# Nanobody substitutions against the RTF1 Plus3 domain

The target is the Plus3 domain of human RNA polymerase-associated protein RTF1 homolog. Its binding site consists mainly of β-strands bearing both hydrophobic and charged side chains.

Target sequence: VSLPEELNRVRLSRHKLERWCHMPFFAKTVTGCFVRIGIGNHNSKPVYRVAEITGVVETAKVYQLGGTRTNKGLQLRHGNDQRVFRLEFVSNQEFTESEFMKWKEAMFSAGMQLPTLDEINKKELSIKEALN

Starting nanobody (VHH): DVQLVESGGGLVQPGGSLRLSCAASGFTFSTSDVGWFRQAPGKEREFIGAIITIGGGTYYADSEQGRFTISRDNSKNTLYLQMNSLRPEDTAVYYCAKDAEVPTGFGNADDYDYWGQGTLVTVSS

Predicted structure:
Amino acid sequence: VSLPEELNRVRLSRHKLERWCHMPFFAKTVTGCFVRIGIGNHNSKPVYRVAEITGVVETAKVYQLGGTRTNKGLQLRHGNDQRVFRLEFVSNQEFTESEFMKWKEAMFSAGMQLPTLDEINKKELSIKEALN
Amino acid sequence: DVQLVESGGGLVQPGGSLRLSCAASGFTFSTSDVGWFRQAPGKEREFIGAIITIGGGTYYADSEQGRFTISRDNSKNTLYLQMNSLRPEDTAVYYCAKDAEVPTGFGNADDYDYWGQGTLVTVSS
Repeated sequence: VSLPEELNRVRLSRHKLERWCHMPFFAKTVTGCFVRIGIGNHNSKPVYRVAEITGVVETAKVYQLGGTRTNKGLQLRHGNDQRVFRLEFVSNQEFTESEFMKWKEAMFSAGMQLPTLDEINKKELSIKEALN
Repeated sequence: DVQLVESGGGLVQPGGSLRLSCAASGFTFSTSDVGWFRQAPGKEREFIGAIITIGGGTYYADSEQGRFTISRDNSKNTLYLQMNSLRPEDTAVYYCAKDAEVPTGFGNADDYDYWGQGTLVTVSS
């Protein structure tokens, strides 16, 4: 991929994750997708990063997610960094250009390849099939 | 068990420097968000800065620009705070803190579940 809109095709919003988190095969469906994850605030402004979902794990506590409760968390990867996040910190908005470029830099520095458009197309299709 | 133990506090003259350490155990140090806070007498805890593990970097409160440096040594499970050009208003108990299962938001103390006992830094003539 070379443009943020290409990666946004497999970006999952917090609303989608809320709707899907109780469905069968949730982990399989979302693994390999991407999220815009809130990592905190700087100067009272939220800071976000591009991250790949590498798995779904159980959190220690059940927590409120919109209109539902869940104990699911996302194992997220950004270059060499990995960490579990609760679903509530996933943004509903698309990646910005600067966030995308920072992610590409992190992947390059880690010696990792970016997803190909073919991989993106395949993941989009697999999501559509899982929902039907 | 998660443990955080601060050390390196003491009495220092204005303009001096001090390096605080936070020894960590009971968790995977390299994949946790960790940070420094301080609390002066009669005041609320104040965020100094944190190391954030995803998309990483070191983030500082606006009020601490240029004088303090946070680092960590994952091989020693130790977080450091290097404080330079110290002023009397830096007098406080300094705490290190570790995340829970949530993003720390850098300076939101409620997002840190584990705290050290603190180490006192006094900046005075």

All structures and outcomes are computed rather than measured, with each effect drawn from comparing how predicted interfaces are rated. Numbering is sequential along each chain and follows no antibody scheme. Substitutions are always in the binder, and each variant is compared with the reference, the best design so far, initially the starting nanobody.

## CDR3 and the strand carrying target Arg83

Binder Asp99 forms a salt bridge with target Arg83, and Phe106 rests against target Gly40 and Asn41. What does Asp99Asn/Phe106His do?

Prediction: The variant ranks about level with the reference, which stays. No reliable pose emerges, so it is unclear why removing the charge has no evident cost.

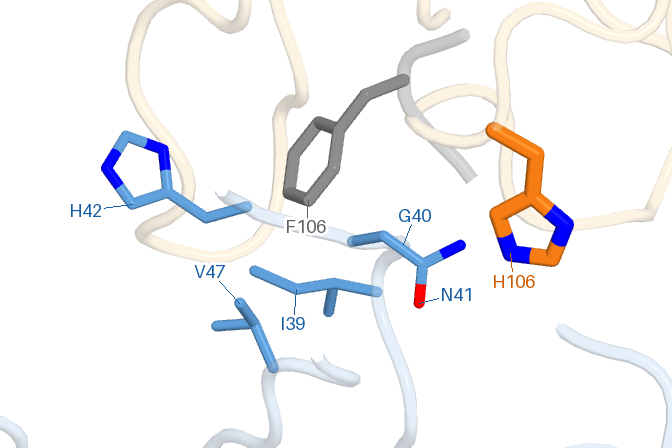
Phe106His near target Gly40, Asn41 and His42, with the old side chain gray, the new one orange and target residues blue. These views use one predicted model apiece and draw its polar contacts as dashes; the description keeps to bonds found in a majority of the models.

Binder Pro103 lies against target Ile39, Phe85 and Phe89. How does Asp99Gln/Pro103Lys fare, replacing both this proline and the acid paired with target Arg83?

Prediction: The ranking is essentially unchanged, and neither substitution is kept. Where the new side chains sit is too uncertain to explain the result.

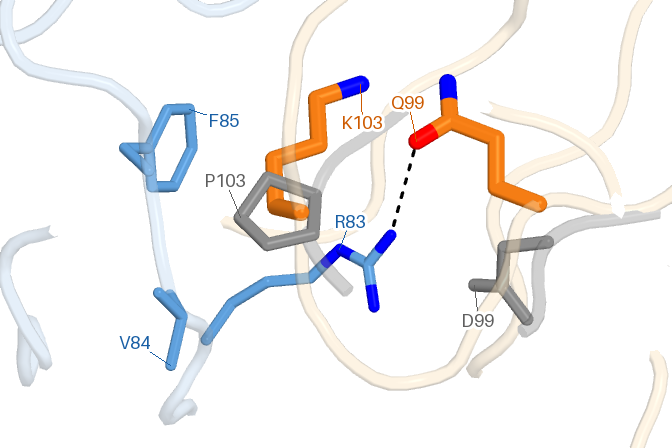
Asp99Gln/Pro103Lys near target Arg83, Val84 and Phe85, with the old binder laid onto the new pose.

Binder Gly56 makes a backbone hydrogen bond to target Asp81, while Val102 makes one to target Arg83 and touches target Phe89. Does Gly56Arg/Val102Tyr help or hurt?

Prediction: It is expected to hurt and is dropped. Both side chains grow considerably, so crowding is possible, though no dependable pose shows it.

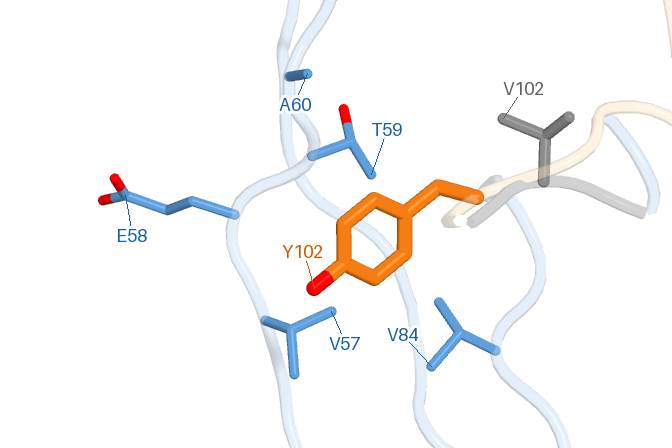
Val102Tyr near target Thr59, Ala60 and Val84, with the old binder superimposed on the new pose.

Binder Thr53 only grazes target Asp81 and Arg83. What follows from Thr53Glu/Val102Trp, which also replaces the valine beside target Arg83 and Phe89?

Prediction: The variant ranks lower than the reference. Its contacts are unresolved, but an acid near target Asp81 or the bulk of tryptophan could be responsible.

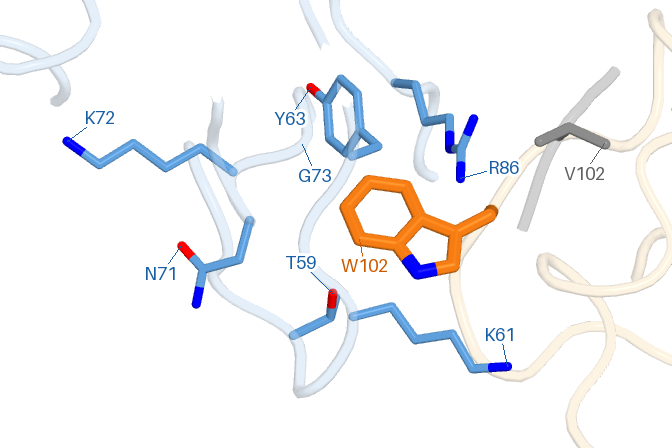
Val102Trp among target Thr59, Lys61, Tyr63 and Arg86.

Val102Ile/Phe106Thr lengthens the residue touching target Phe89 and removes the ring next to target Gly40 and Asn41. Where does it rank?

Prediction: It roughly ties with the reference and is not adopted. The binder cannot be placed with confidence, so contacts offer no explanation.

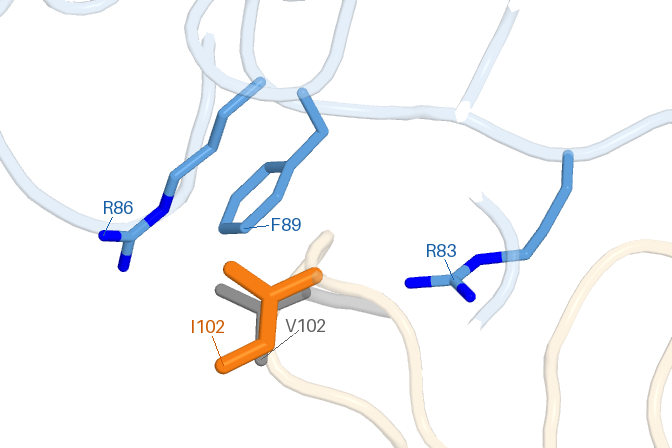
Val102Ile with target Arg83, Arg86 and Phe89.

## CDR2 and the surface around target Ile39 and Asp81

Binder Thr31 brushes target Gln82 and Arg83, and Gly55 forms backbone hydrogen bonds to target Arg49 and Asp81. What is the effect of Thr31Gln/Gly55Met?

Prediction: The calculation disfavors the pair and gives no trustworthy pose. Glycine may allow a backbone shape that larger residues adopt less easily, although its role is not isolated.

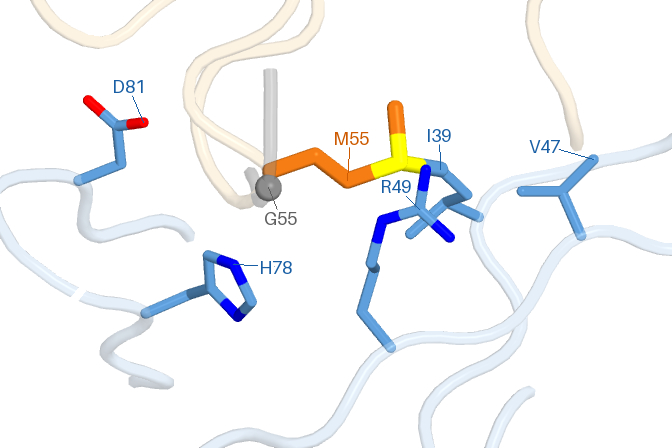
Gly55Met near target Val47, Arg49 and Asp81.

Binder Ile52 contacts target Ile39, and Asp99 pairs with target Arg83. How does Ile52Val/Asp99Tyr compare with the reference?

Prediction: It comes out behind, with no settled placement. The earlier variants lacking the Asp99 charge hold level, so tyrosine's size or valine's shorter reach is a likelier cause than charge alone.

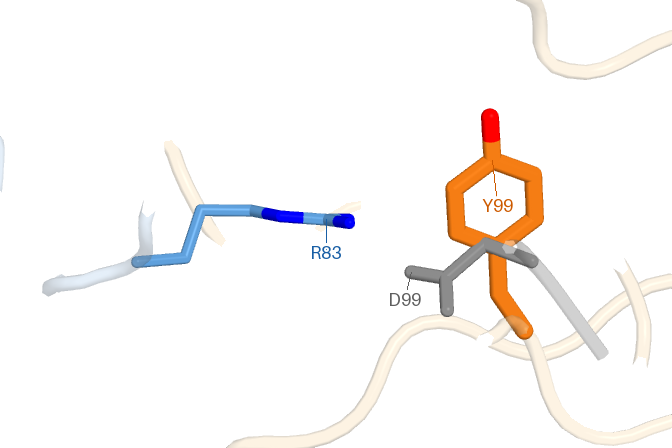
Asp99Tyr and target Arg83.

Thr53Asp/Pro103Val alters a marginal contact with target Asp81 and Arg83, along with the proline against target Ile39, Phe85 and Phe89. What happens?

Prediction: The modelled interface deteriorates, and the variant is discarded. The geometry is uncertain, but this second setback with an acid at position 53 is consistent with repulsion from target Asp81.

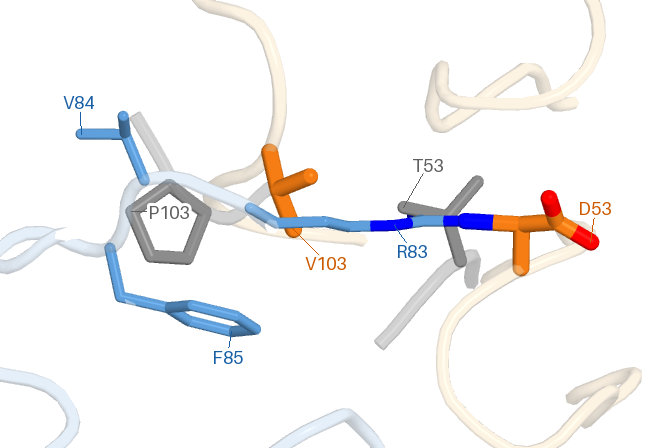
Thr53Asp/Pro103Val near target Arg83, Val84 and Phe85, with the old binder overlaid on the new pose.

Binder Phe29 has no steady target contact, whereas Ile54 meets target Ile39, His78, Asp81, Gln82 and Phe85. What does Phe29Ile/Ile54Phe bring?

Prediction: There is no appreciable change, and the reference stands. Without a credible pose, two neutral substitutions are hard to distinguish from two that cancel.

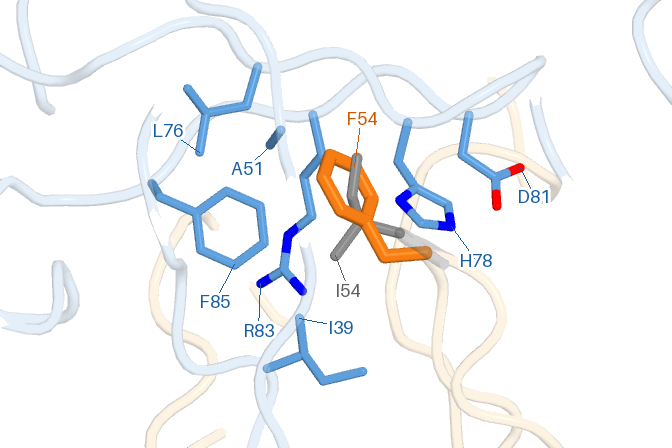
Ile54Phe among target Ala51, Leu76, His78 and Phe85.

Both binder Ile52 and Ile54 touch target Ile39, with Ile54 also reaching the patch around target His78. How does Ile52Val/Ile54Tyr rank?

Prediction: It ranks lower, and its contacts cannot be assigned. Ile52Val now appears in two disfavored variants, which casts suspicion on it, though burying the tyrosine hydroxyl could also be costly.

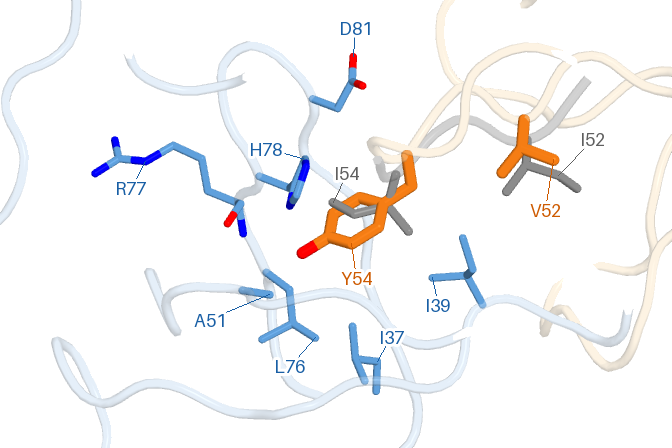
Ile52Val/Ile54Tyr near target Ile37, Ile39, Leu76 and His78.

## The middle of CDR3

Binder Glu101 hydrogen-bonds to the backbone of target Ala60, and Phe106 sits against target Gly40 and Asn41. Which way does Glu101Val/Phe106His go?

Prediction: The pair is expected to hurt, so the starting design remains the reference. No firm pose is available, but Phe106His also occurs in a level variant, pointing tentatively to the loss of glutamate.

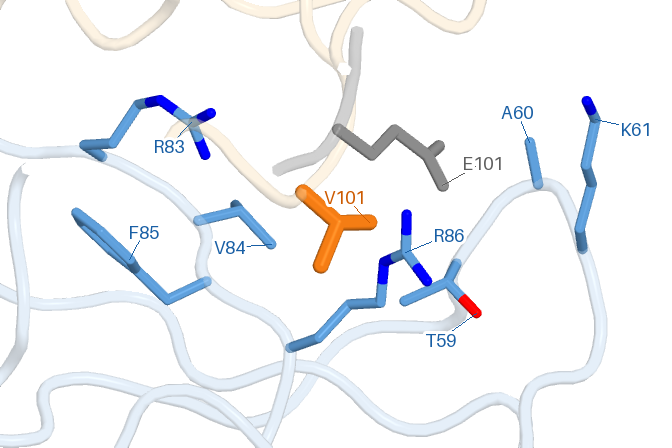
Glu101Val near target Thr59, Ala60, Lys61 and Arg86.

Binder Thr53 still skims target Asp81 and Arg83, and Pro103 still meets target Ile39, Phe85 and Phe89. What comes of Thr53Val/Pro103Tyr?

Prediction: The variant ranks far higher and becomes the reference. Val53 settles against target Asp81. Tyr103 contacts target Ile39, Arg83 and Phe85, hydrogen-bonds to the Ile39 backbone, and pairs its own backbone with that of target Val84.

Elsewhere, binder Tyr59 gains contact with target Ile39 and His42, and framework Asp62 bonds to target Ser44. Binder Ile54 loses target Ile39 and Gln82, and Val102 loses its bond to target Arg83. Tyrosine plausibly anchors CDR3 by covering hydrophobic surface while offering a polar tip, but Val53 may share the credit.

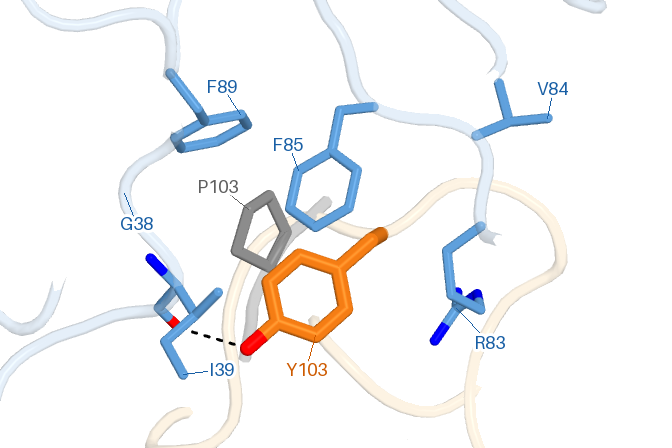
Pro103Tyr with target Ile39, Arg83, Val84 and Phe85.

## The tip of CDR2

Binder Ile54 now touches target His78, Asp81 and Phe85, and Gly55 makes a backbone hydrogen bond to target Asp81. How does Ile54Phe/Gly55Tyr fare?

Prediction: It falls behind the reference and is set aside. Phe54 reaches a broad patch including target Ile37, Ala51 and Leu76. Tyr55 lies against target Ile39, Val47 and Arg49 and bonds to target His42 and Arg49. Binder Tyr59 exchanges its contacts with target Ile39, His42 and Arg49 for target Gly40 and Asn41.

The added contacts do not explain the decline. Both variants that replace Gly55 rank lower, suggesting that the loop prefers glycine there.

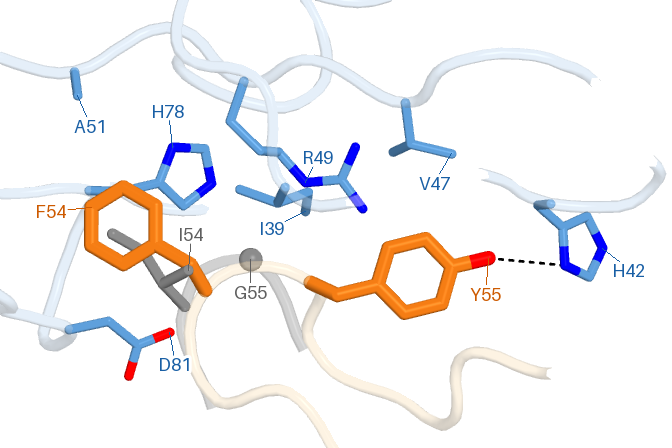
Ile54Phe/Gly55Tyr among target Ile39, His42, Arg49 and His78.

Binder Ala100 makes a backbone hydrogen bond to target Arg83. What about Ile54Phe/Ala100Gln, which again replaces the isoleucine beside target His78, Asp81 and Phe85?

Prediction: The calculation favors this variant, and both substitutions carry forward. Phe54 keeps those neighbours and adds target Ala51, Leu76, Arg77, Gln82 and Arg83, while Gln100 retains the backbone bond. Binder Val53 and Asp99 lose their packing against target Asp81 and Arg83, respectively.

The ring probably fills this partly hydrophobic patch more fully. However, Ile54Phe also appears in a level variant and a disfavored one, so any benefit depends on context, and Gln100 may contribute.

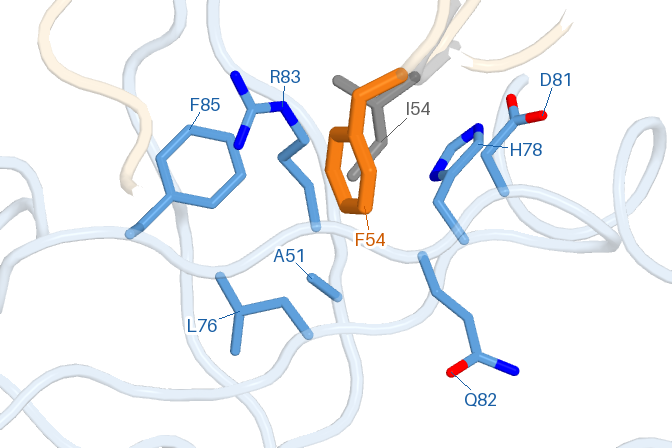
Ile54Phe with target Ala51, Leu76, His78 and Phe85.

## CDR3 beside target Ile39 to Asn41

Binder Phe106 now contacts target Ile39, Gly40 and Asn41, while Gly107 has no lasting target partner. What does Phe106Tyr/Gly107Ser do?

Prediction: The modelled interface improves, making this the reference. Tyr106 stays against target Gly40 and hydrogen-bonds to the backbone of target Asn41, whereas Ser107 makes no steady contact. Binder Tyr103 gains target Phe89 and a backbone pairing with target Arg86. Binder Tyr59 trades target His42 and Arg49 for Gly40, and Thr104 leaves target Phe89.

The added hydroxyl may secure the loop, though serine could also influence its shape.

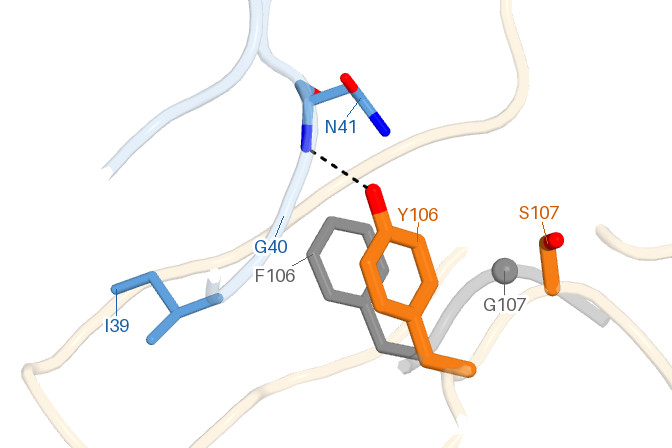
Phe106Tyr/Gly107Ser beside target Ile39, Gly40 and Asn41.

Binder Tyr103 touches target Arg83, Phe85 and Phe89 and bonds to the target backbone at Ile39, Val84 and Arg86. Tyr106 engages target Gly40 and Asn41. Where does Tyr103Glu/Tyr106Gln rank?

Prediction: It ranks lower and is not kept. The pose shifts, with Glu103 forming a salt bridge to target Arg86 and hydrogen bonds to target Ala60 and Arg83. Gln106 touches target Phe89 and bonds to the backbone of target Gly38. Binder Val102 and Thr104 lose target Val84 and Arg86, respectively. The new polar contacts apparently do not make up for the aromatic packing and backbone pairing.

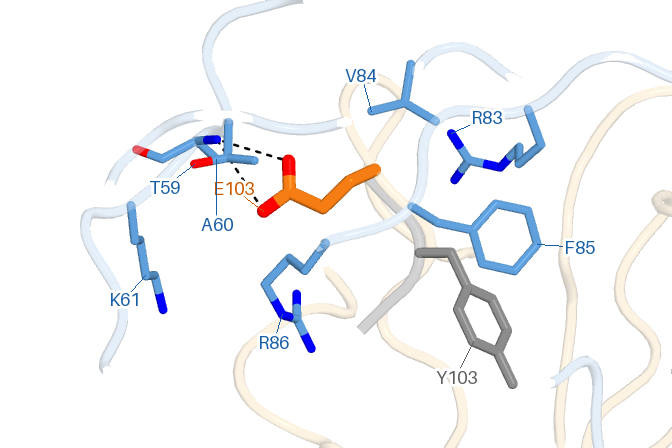
Tyr103Glu near target Thr59, Ala60, Val84 and Arg86.

## The whole interface

The best design carries Thr53Val/Ile54Phe/Ala100Gln/Pro103Tyr/Phe106Tyr/Gly107Ser. It ranks far higher than the start, and its interface is predicted with confidence.

Final sequence: DVQLVESGGGLVQPGGSLRLSCAASGFTFSTSDVGWFRQAPGKEREFIGAIIVFGGGTYYADSEQGRFTISRDNSKNTLYLQMNSLRPEDTAVYYCAKDQEVYTGYSNADDYDYWGQGTLVTVSS

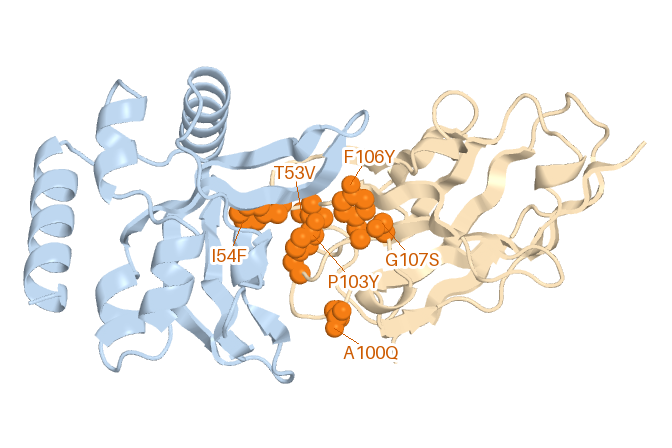
The final complex, with the target pale blue, the binder pale orange and side chains that differ from the start as orange spheres.

The predictions favor a binder with aromatic residues at positions 54, 103 and 106. Phenylalanine at 54 covers the patch around target Ala51, Leu76 and Phe85. Tyrosine at 103 combines packing against target Phe85 and Phe89 with bonds to the target backbone, and tyrosine at 106 reaches the backbone of target Asn41. Each arrives with a second substitution, so these individual roles are inferred.

Around them, the favored design keeps acids at 33 and 99 paired with target Arg83, and backbone bonds from 100 and 101 to that same arginine. Binder Tyr59, Asp62 and Thr104 supply further contacts.

On the evidence of paired substitutions, the predictions also favor retaining Ile52, Gly55, Gly56 and Glu101, with a modest aliphatic side chain at 102. They argue against acids at 53, large rings at 99 or 102, and exchanging the tyrosines at 103 and 106 for flexible polar residues.